Interviewer: The target is the PTS HPr component phosphorylation site from Eubacteriales: MTSVKVKLMEINDVKDFVAAASLCAYDVDLVSGRYTVDAKSLMGIFSIVPSDSLECNIYSDNCDDFLDNIKKFIVE

The starting nanobody, numbered sequentially along its chain, is: QVQLVESGGGLVQAGGSLRLSCAASGRFFEDFIMGWFRQAPGKERESVAAITEWLDFTHYADSVKGRFTISRDNSKNTVYLQMNSLKPEDTAVYYCAAGELDLHFRAEGWPYWGQGTQVTVSS

Here is the predicted structure of the unmutated complex.
């Protein structure tokens, strides 16, 4: 499992993020406090955005494609 | 409705290359995702590669990374799969698929499919 923090503030950010997650064969979750949602579920994500910091849990040790796709959303 | 037509399959020796094309026609969505899947005899259909139509996001199965490249030509509504360094285990029927968001990179859940094109890699 790989974990990063992401910022999703606008509707188009969410759409682009879900597209990246939907391409993956592995599961991806977003965590906001106590709530965990499927990153491939657009409706689920709308329940926890906008947010300037979400934990993104990626259930693969080989996720370079996904990380490259979402690099603009990763918070430093 | 979306119609997908694959082409470019054939017989090739191991180490060779092939380029598959998938021409899409019909109703298009702005948030369209295109992908390639394959099914070998006696196996379940598996994901190979996917690309977004409005972004440059790509994703590859681990077994094909570095050998296969997915690309698109929006002016022709066509997605390509460039297959290099082909191996006998790449032998399968290759399917083009399309859908919107809320997909998984698994065959289940993709609503639009082509008829498939055979790729055979001889040793």

Designer: Nothing here is measured; both the structures and the outcomes are computed predictions.

Interviewer: Do I51V, W54D, L55K and F57S together make it a weaker binder?

Designer: Yes, it is predicted to be weaker. Originally, its CDR2 residues Trp54, Leu55 and Phe57 cover the target helix around Asp16, while Ile51 only grazes the target. The variant cannot be placed reliably, perhaps because so much hydrophobic surface is gone. The starting design remains the template, meaning the best so far.

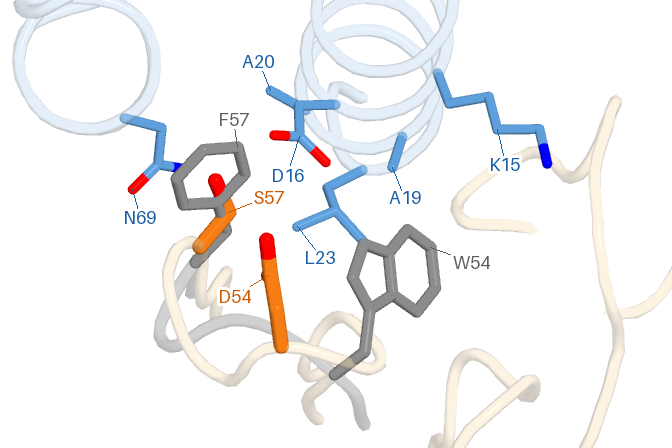
F57S and W54D near target Lys15, Asp16, Ala19 and Asn69, with old side chains gray, new ones orange and target residues blue. The close-ups each come from a single predicted structure, whose polar contacts are dashed; the text follows the consensus of the predictions, so the two can differ.

Interviewer: Is the variant with F57Y, D102G, H104G and F105I an upgrade?

Designer: Yes, a predicted upgrade, and it becomes the template. Tyr57 keeps the packing against target Ala20 and Asn69 and adds a hydrogen bond to the latter's backbone. In CDR3, the glycines give up bonds to target Leu42 and Lys40, but Gly102's backbone finds target Ser22. Ile105 covers target Leu23 to Ala25, as phenylalanine did. No single swap can take the credit.

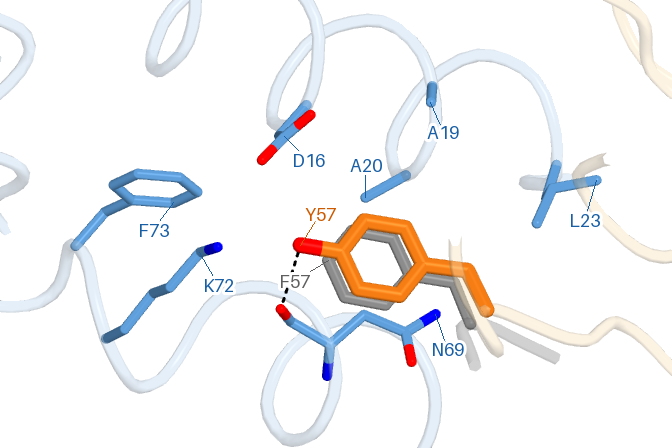
F57Y beside target Ala19, Ala20 and Asn69.

Interviewer: Do D31E, L55K, Y57N and G104D leave binding unchanged?

Designer: No, computed binding goes down. Glu31 keeps the salt bridge to target Lys15, but Lys55 leaves target Asp16, and the small Asn57 loses target Ala19 and Ala20. Asp104 pairs with target Lys40 while approaching the like-charged Asp27. Lost packing and repulsion may outweigh that new pair.

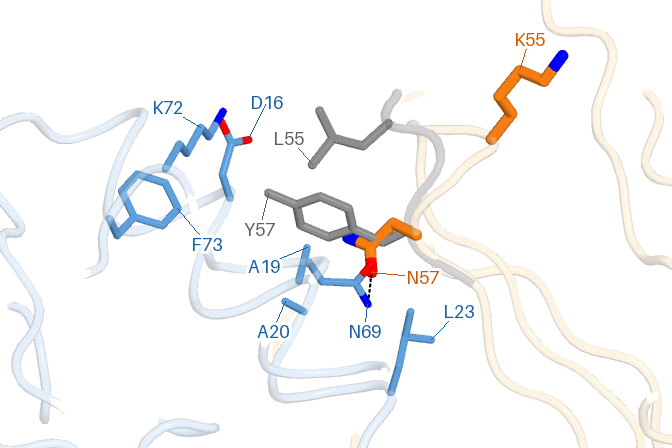
Y57N and L55K with target Asp16, Ala19, Ala20 and Asn69.

Interviewer: Might W54I, Y57N, T58V and I105D weaken the template?

Designer: Yes, greatly, in the prediction, and no convincing complex forms. Two aromatic rings disappear, and a charge replaces the isoleucine lying on target Leu23. Either could hurt, though that is inference.

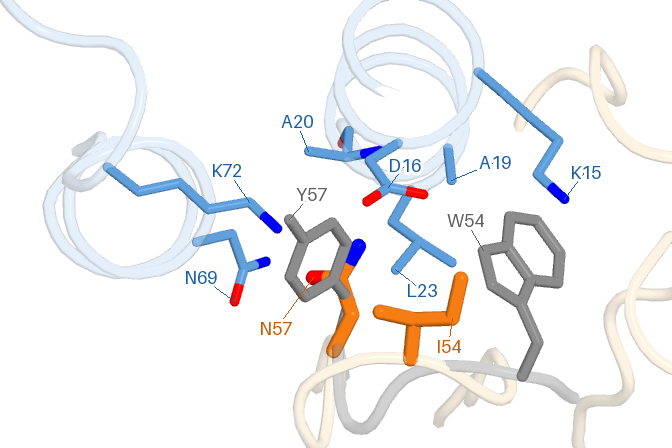
Y57N and W54I laid onto the template's pose, near target Lys15, Ala19 and Asn69.

Interviewer: Are L55I, Y57R, G104V and I105R an improvement?

Designer: No, a large predicted downgrade, again without a dependable placement. The arginines replace residues resting on the target's alanines and Leu23, surfaces that probably offer a charge little compensation.

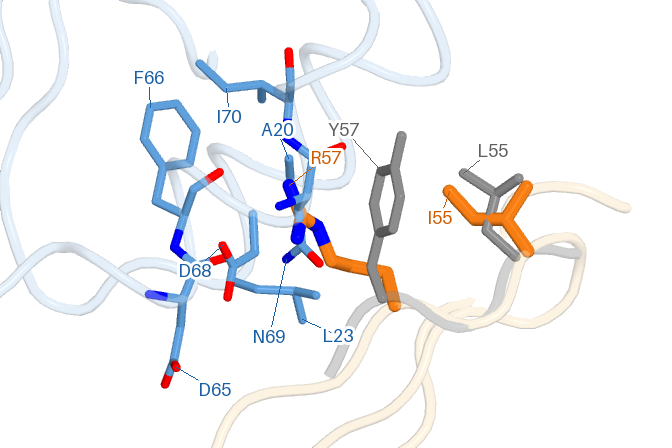
Y57R and L55I laid onto the template's pose, near target Ala20, Leu23 and Asn69.

Interviewer: Does binding stay the same with E53L and L101I?

Designer: No, predicted binding rises, and both swaps join the template. Leu101 rested only on target Ala19, whereas Ile101 also reaches Lys15 and Val18 on that helix, restoring contacts the starting design had. Binder position 53 has no stable contact either way. Isoleucine is the more visible explanation, but the two aren't separated.

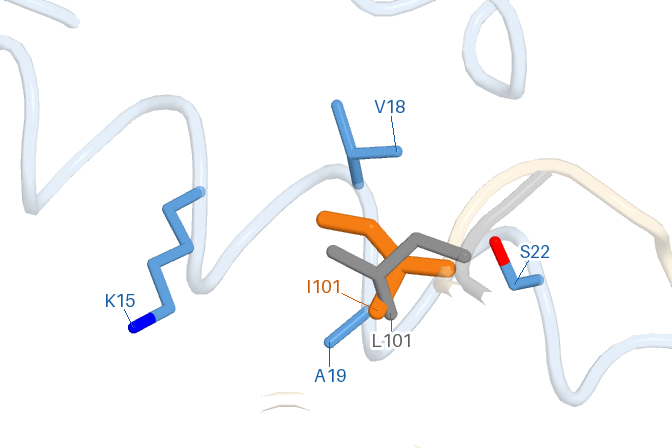
L101I among target Lys15, Val18, Ala19 and Ser22.

Interviewer: Does W54I alone give a weaker binder?

Designer: Yes, weaker as modelled. Trp54 spans target Lys15 and Ala19 and hydrogen-bonds to target Asp16. Isoleucine merely leans on that aspartate, suggesting that the broad ring is needed to cover this stretch of helix.

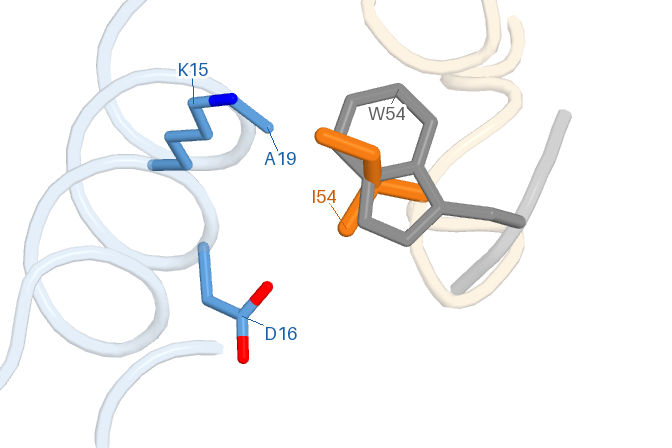
W54I against target Lys15, Asp16 and Ala19.

Interviewer: Is G102V an upgrade over the template?

Designer: No, it is a steep computed downgrade. The backbone bond to target Ser22 survives, but binder Ile101 loses target Lys15 and Val18, and binder Ile33 loses target Leu23. A branched side chain may restrict the loop and disturb packing elsewhere.

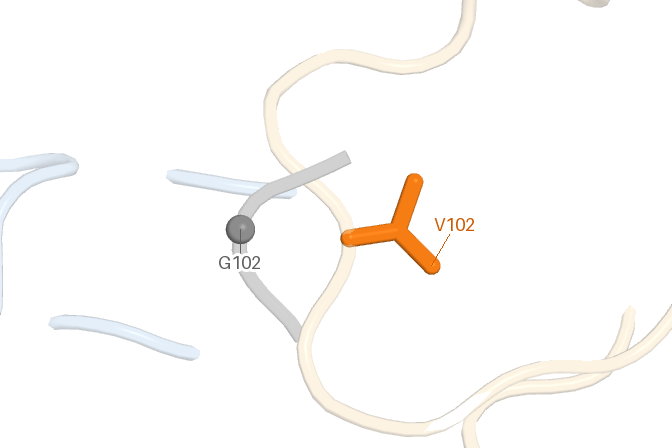
G102V with the old binder laid onto the new pose and no target residue near enough to draw.

Interviewer: Do I51F and G102Q leave binding where it is?

Designer: No, predicted binding falls sharply. Gln102 touches target Leu42 but gives up the backbone bond to target Ser22. Phe51, like the isoleucine, makes no lasting contact. This fits a preference for glycine at 102, although Phe51 could also disturb the nanobody itself.

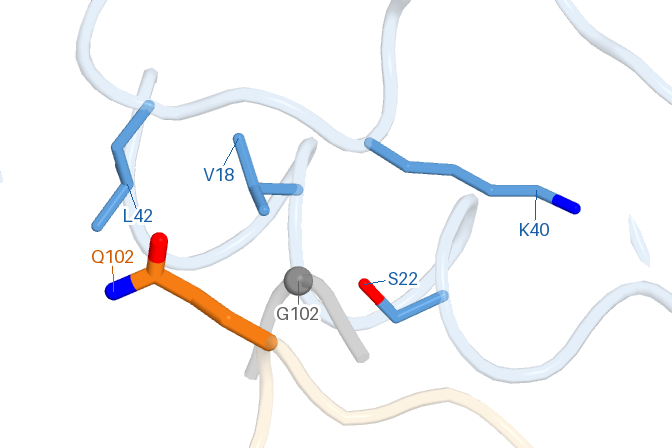
G102Q near target Val18, Ser22, Lys40 and Leu42.

Interviewer: Would D31N, F32L, W54F and W110F weaken binding?

Designer: Yes, expected binding is far weaker, and the binder's position becomes uncertain. Asn31 removes a negative charge beside target Lys15, and Phe54 cannot hydrogen-bond to target Asp16. Binder Phe32 and Trp110 have no consistent target contact but might support the loops. The cause stays unresolved.

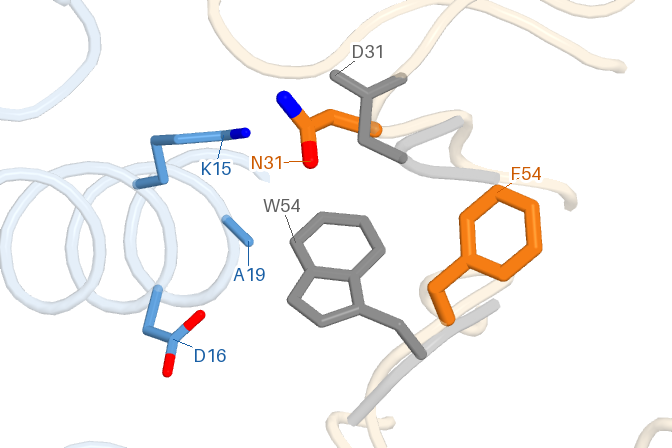
W54F and D31N with target Lys15, Asp16 and Ala19.

Interviewer: Is I105G a step up?

Designer: Yes, a large predicted step up, and it becomes the template. Ile105's packing on target Leu23 to Ala25 goes, and the binder shifts. The backbones of Gly102, Gly104 and Gly105 now bond to target Leu42, Lys40 and Asp38 respectively, while binder Ala50 and Thr52 settle against target Leu23. Some hydrogen bonds are lost, including Trp54's to target Asp16 and Gly102's to target Ser22. Glycine's flexibility plausibly lets CDR3 find a better fit.

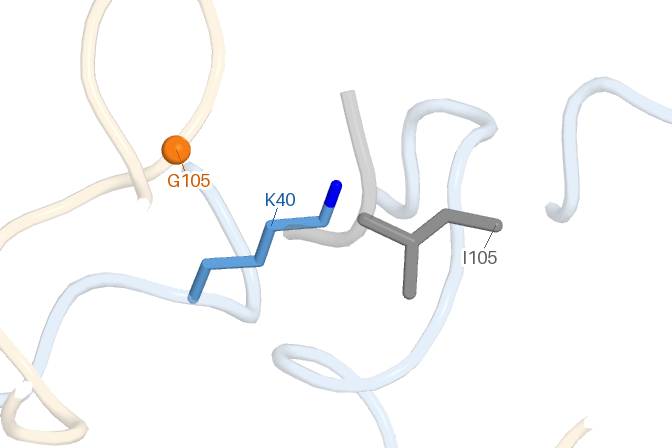
I105G near target Lys40, with the old binder laid onto the new pose.

Interviewer: Is binding unaffected by T52S, L55V, Y57N and G104P?

Designer: No, it drops heavily in the prediction. The smaller CDR2 side chains loosen their hold on target Leu23, Asp16 and Ala20. Pro104 loses the backbone bond to target Lys40, and the bonds from binder Gly102 and Gly105 go too. Proline is rigid and lacks an amide hydrogen, so it probably suits this loop poorly.

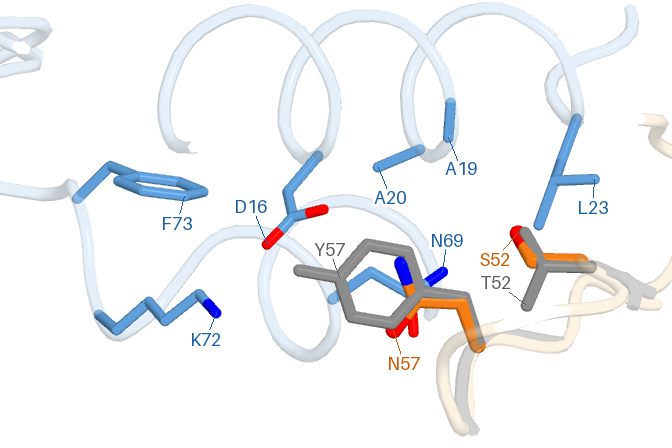
Y57N and T52S with target Asp16, Ala20, Leu23 and Asn69.

Interviewer: Do W54L, Y57G, G102R and G104T make a weaker binder?

Designer: Yes, much weaker by prediction, with no trustworthy complex to inspect. The variant removes both rings from the target helix and replaces the glycines paired with the backbone of target Leu42 and Lys40, so both patches may suffer.

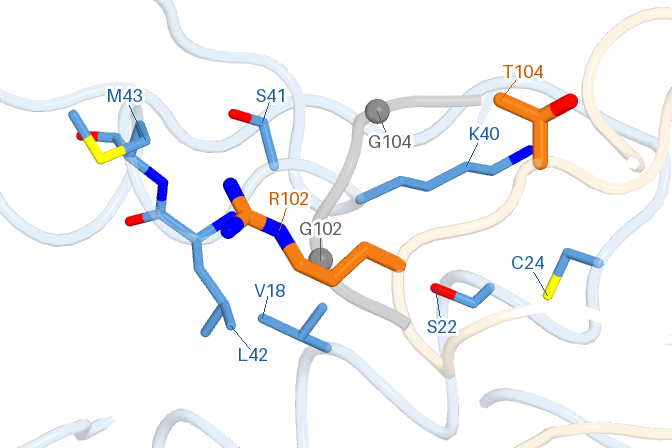
G102R and G104T laid onto the template's pose, near target Ser22, Lys40 and Leu42.

Interviewer: Does Y57W improve on the template?

Designer: No, it is a major modelled downgrade. Tryptophan still touches target Asp16, Ala20 and Asn69, and even reaches Lys72 there, but the hydrogen bond to Asn69's backbone disappears. Tyrosine's hydroxyl seems to be worth more than a larger ring.

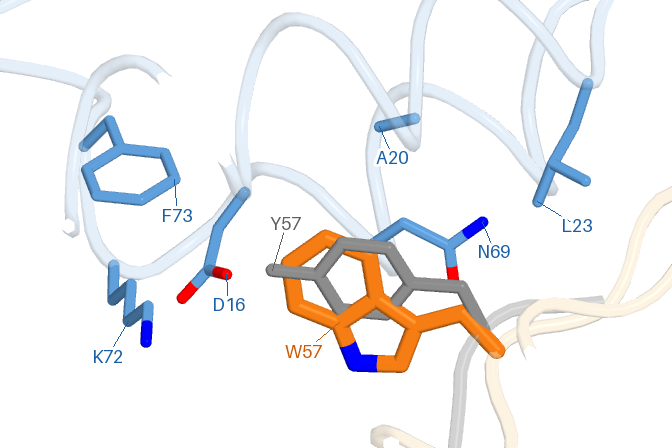
Y57W beside target Asp16, Ala20, Asn69 and Lys72.

Interviewer: Do L55G and D56G leave binding unchanged?

Designer: No, computed binding is far lower. Gly55 loses leucine's contact with target Asp16, while position 56 has no steady partner before or after. Neighbouring Tyr57 loses target Ala20 and its bond to target Asn69. Here, added flexibility may unsettle a loop that already fits.

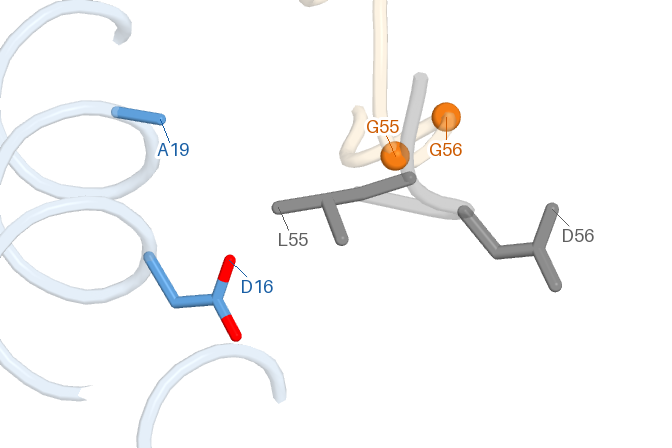
L55G and D56G near target Asp16 and Ala19.

Interviewer: Is the binder weaker with Y57W and T58N together?

Designer: Yes, it is predicted to be far weaker. Asn58 keeps threonine's backbone bond to target Asn69, but Trp57 again lacks tyrosine's hydrogen bond. Binder Trp54 regains its bond to target Asp16, while binder Arg106 loses its salt bridge to target Asp29.

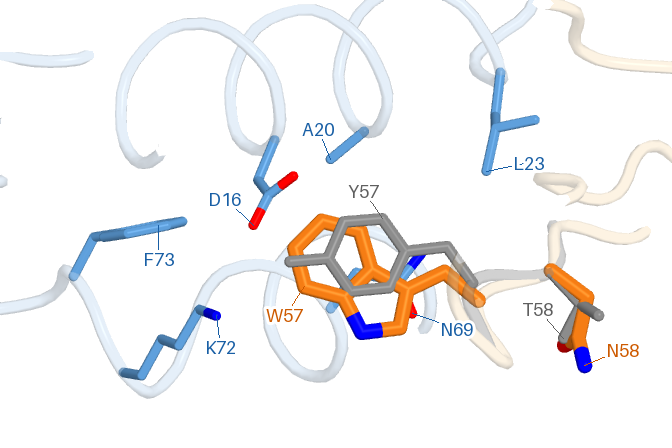
Y57W and T58N with target Asp16, Ala20, Asn69 and Lys72.

Interviewer: Which design is best overall?

Designer: The template carrying E53L, F57Y, L101I, D102G, H104G and F105G, the last by way of isoleucine. It is predicted to bind far better than the start, with a confidently modelled interface: QVQLVESGGGLVQAGGSLRLSCAASGRFFEDFIMGWFRQAPGKERESVAAITLWLDYTHYADSVKGRFTISRDNSKNTVYLQMNSLKPEDTAVYYCAAGEIGLGGRAEGWPYWGQGTQVTVSS

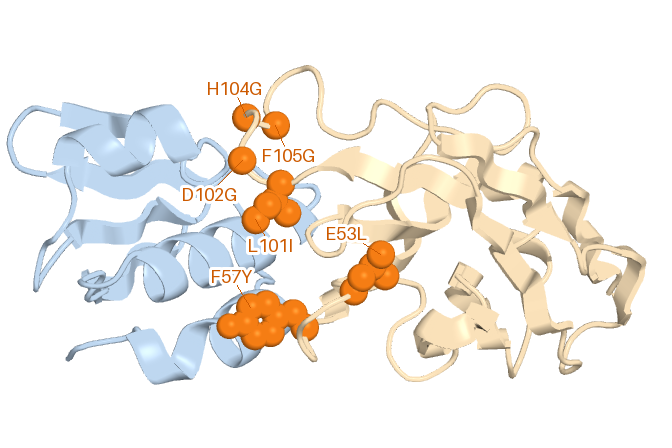
The final complex, with the target pale blue, the binder pale orange and side chains that differ from the start as orange spheres.

Interviewer: What does this target want from a binder?

Designer: The predictions favor hydrophobic cover for the target helix from Lys15 to Leu23. The binder supplies a broad ring at Trp54, aliphatic side chains at Leu55 and Ile101, and Ile33, Ala50, Thr52 and His59 around target Leu23. At binder position 57 they favor tyrosine, which both packs and bonds to the backbone of target Asn69.

In CDR3 they favor glycines at 102, 104 and 105, whose backbones bond along target Asp38 to Leu42, with binder Arg106 pairing with target Asp29. They disfavor bulk at 102, isoleucine at 54 and tryptophan at 57. Less certainly, because those swaps come in groups, they also argue against charges on the hydrophobic contacts, proline at 104 and glycines at 55 and 56.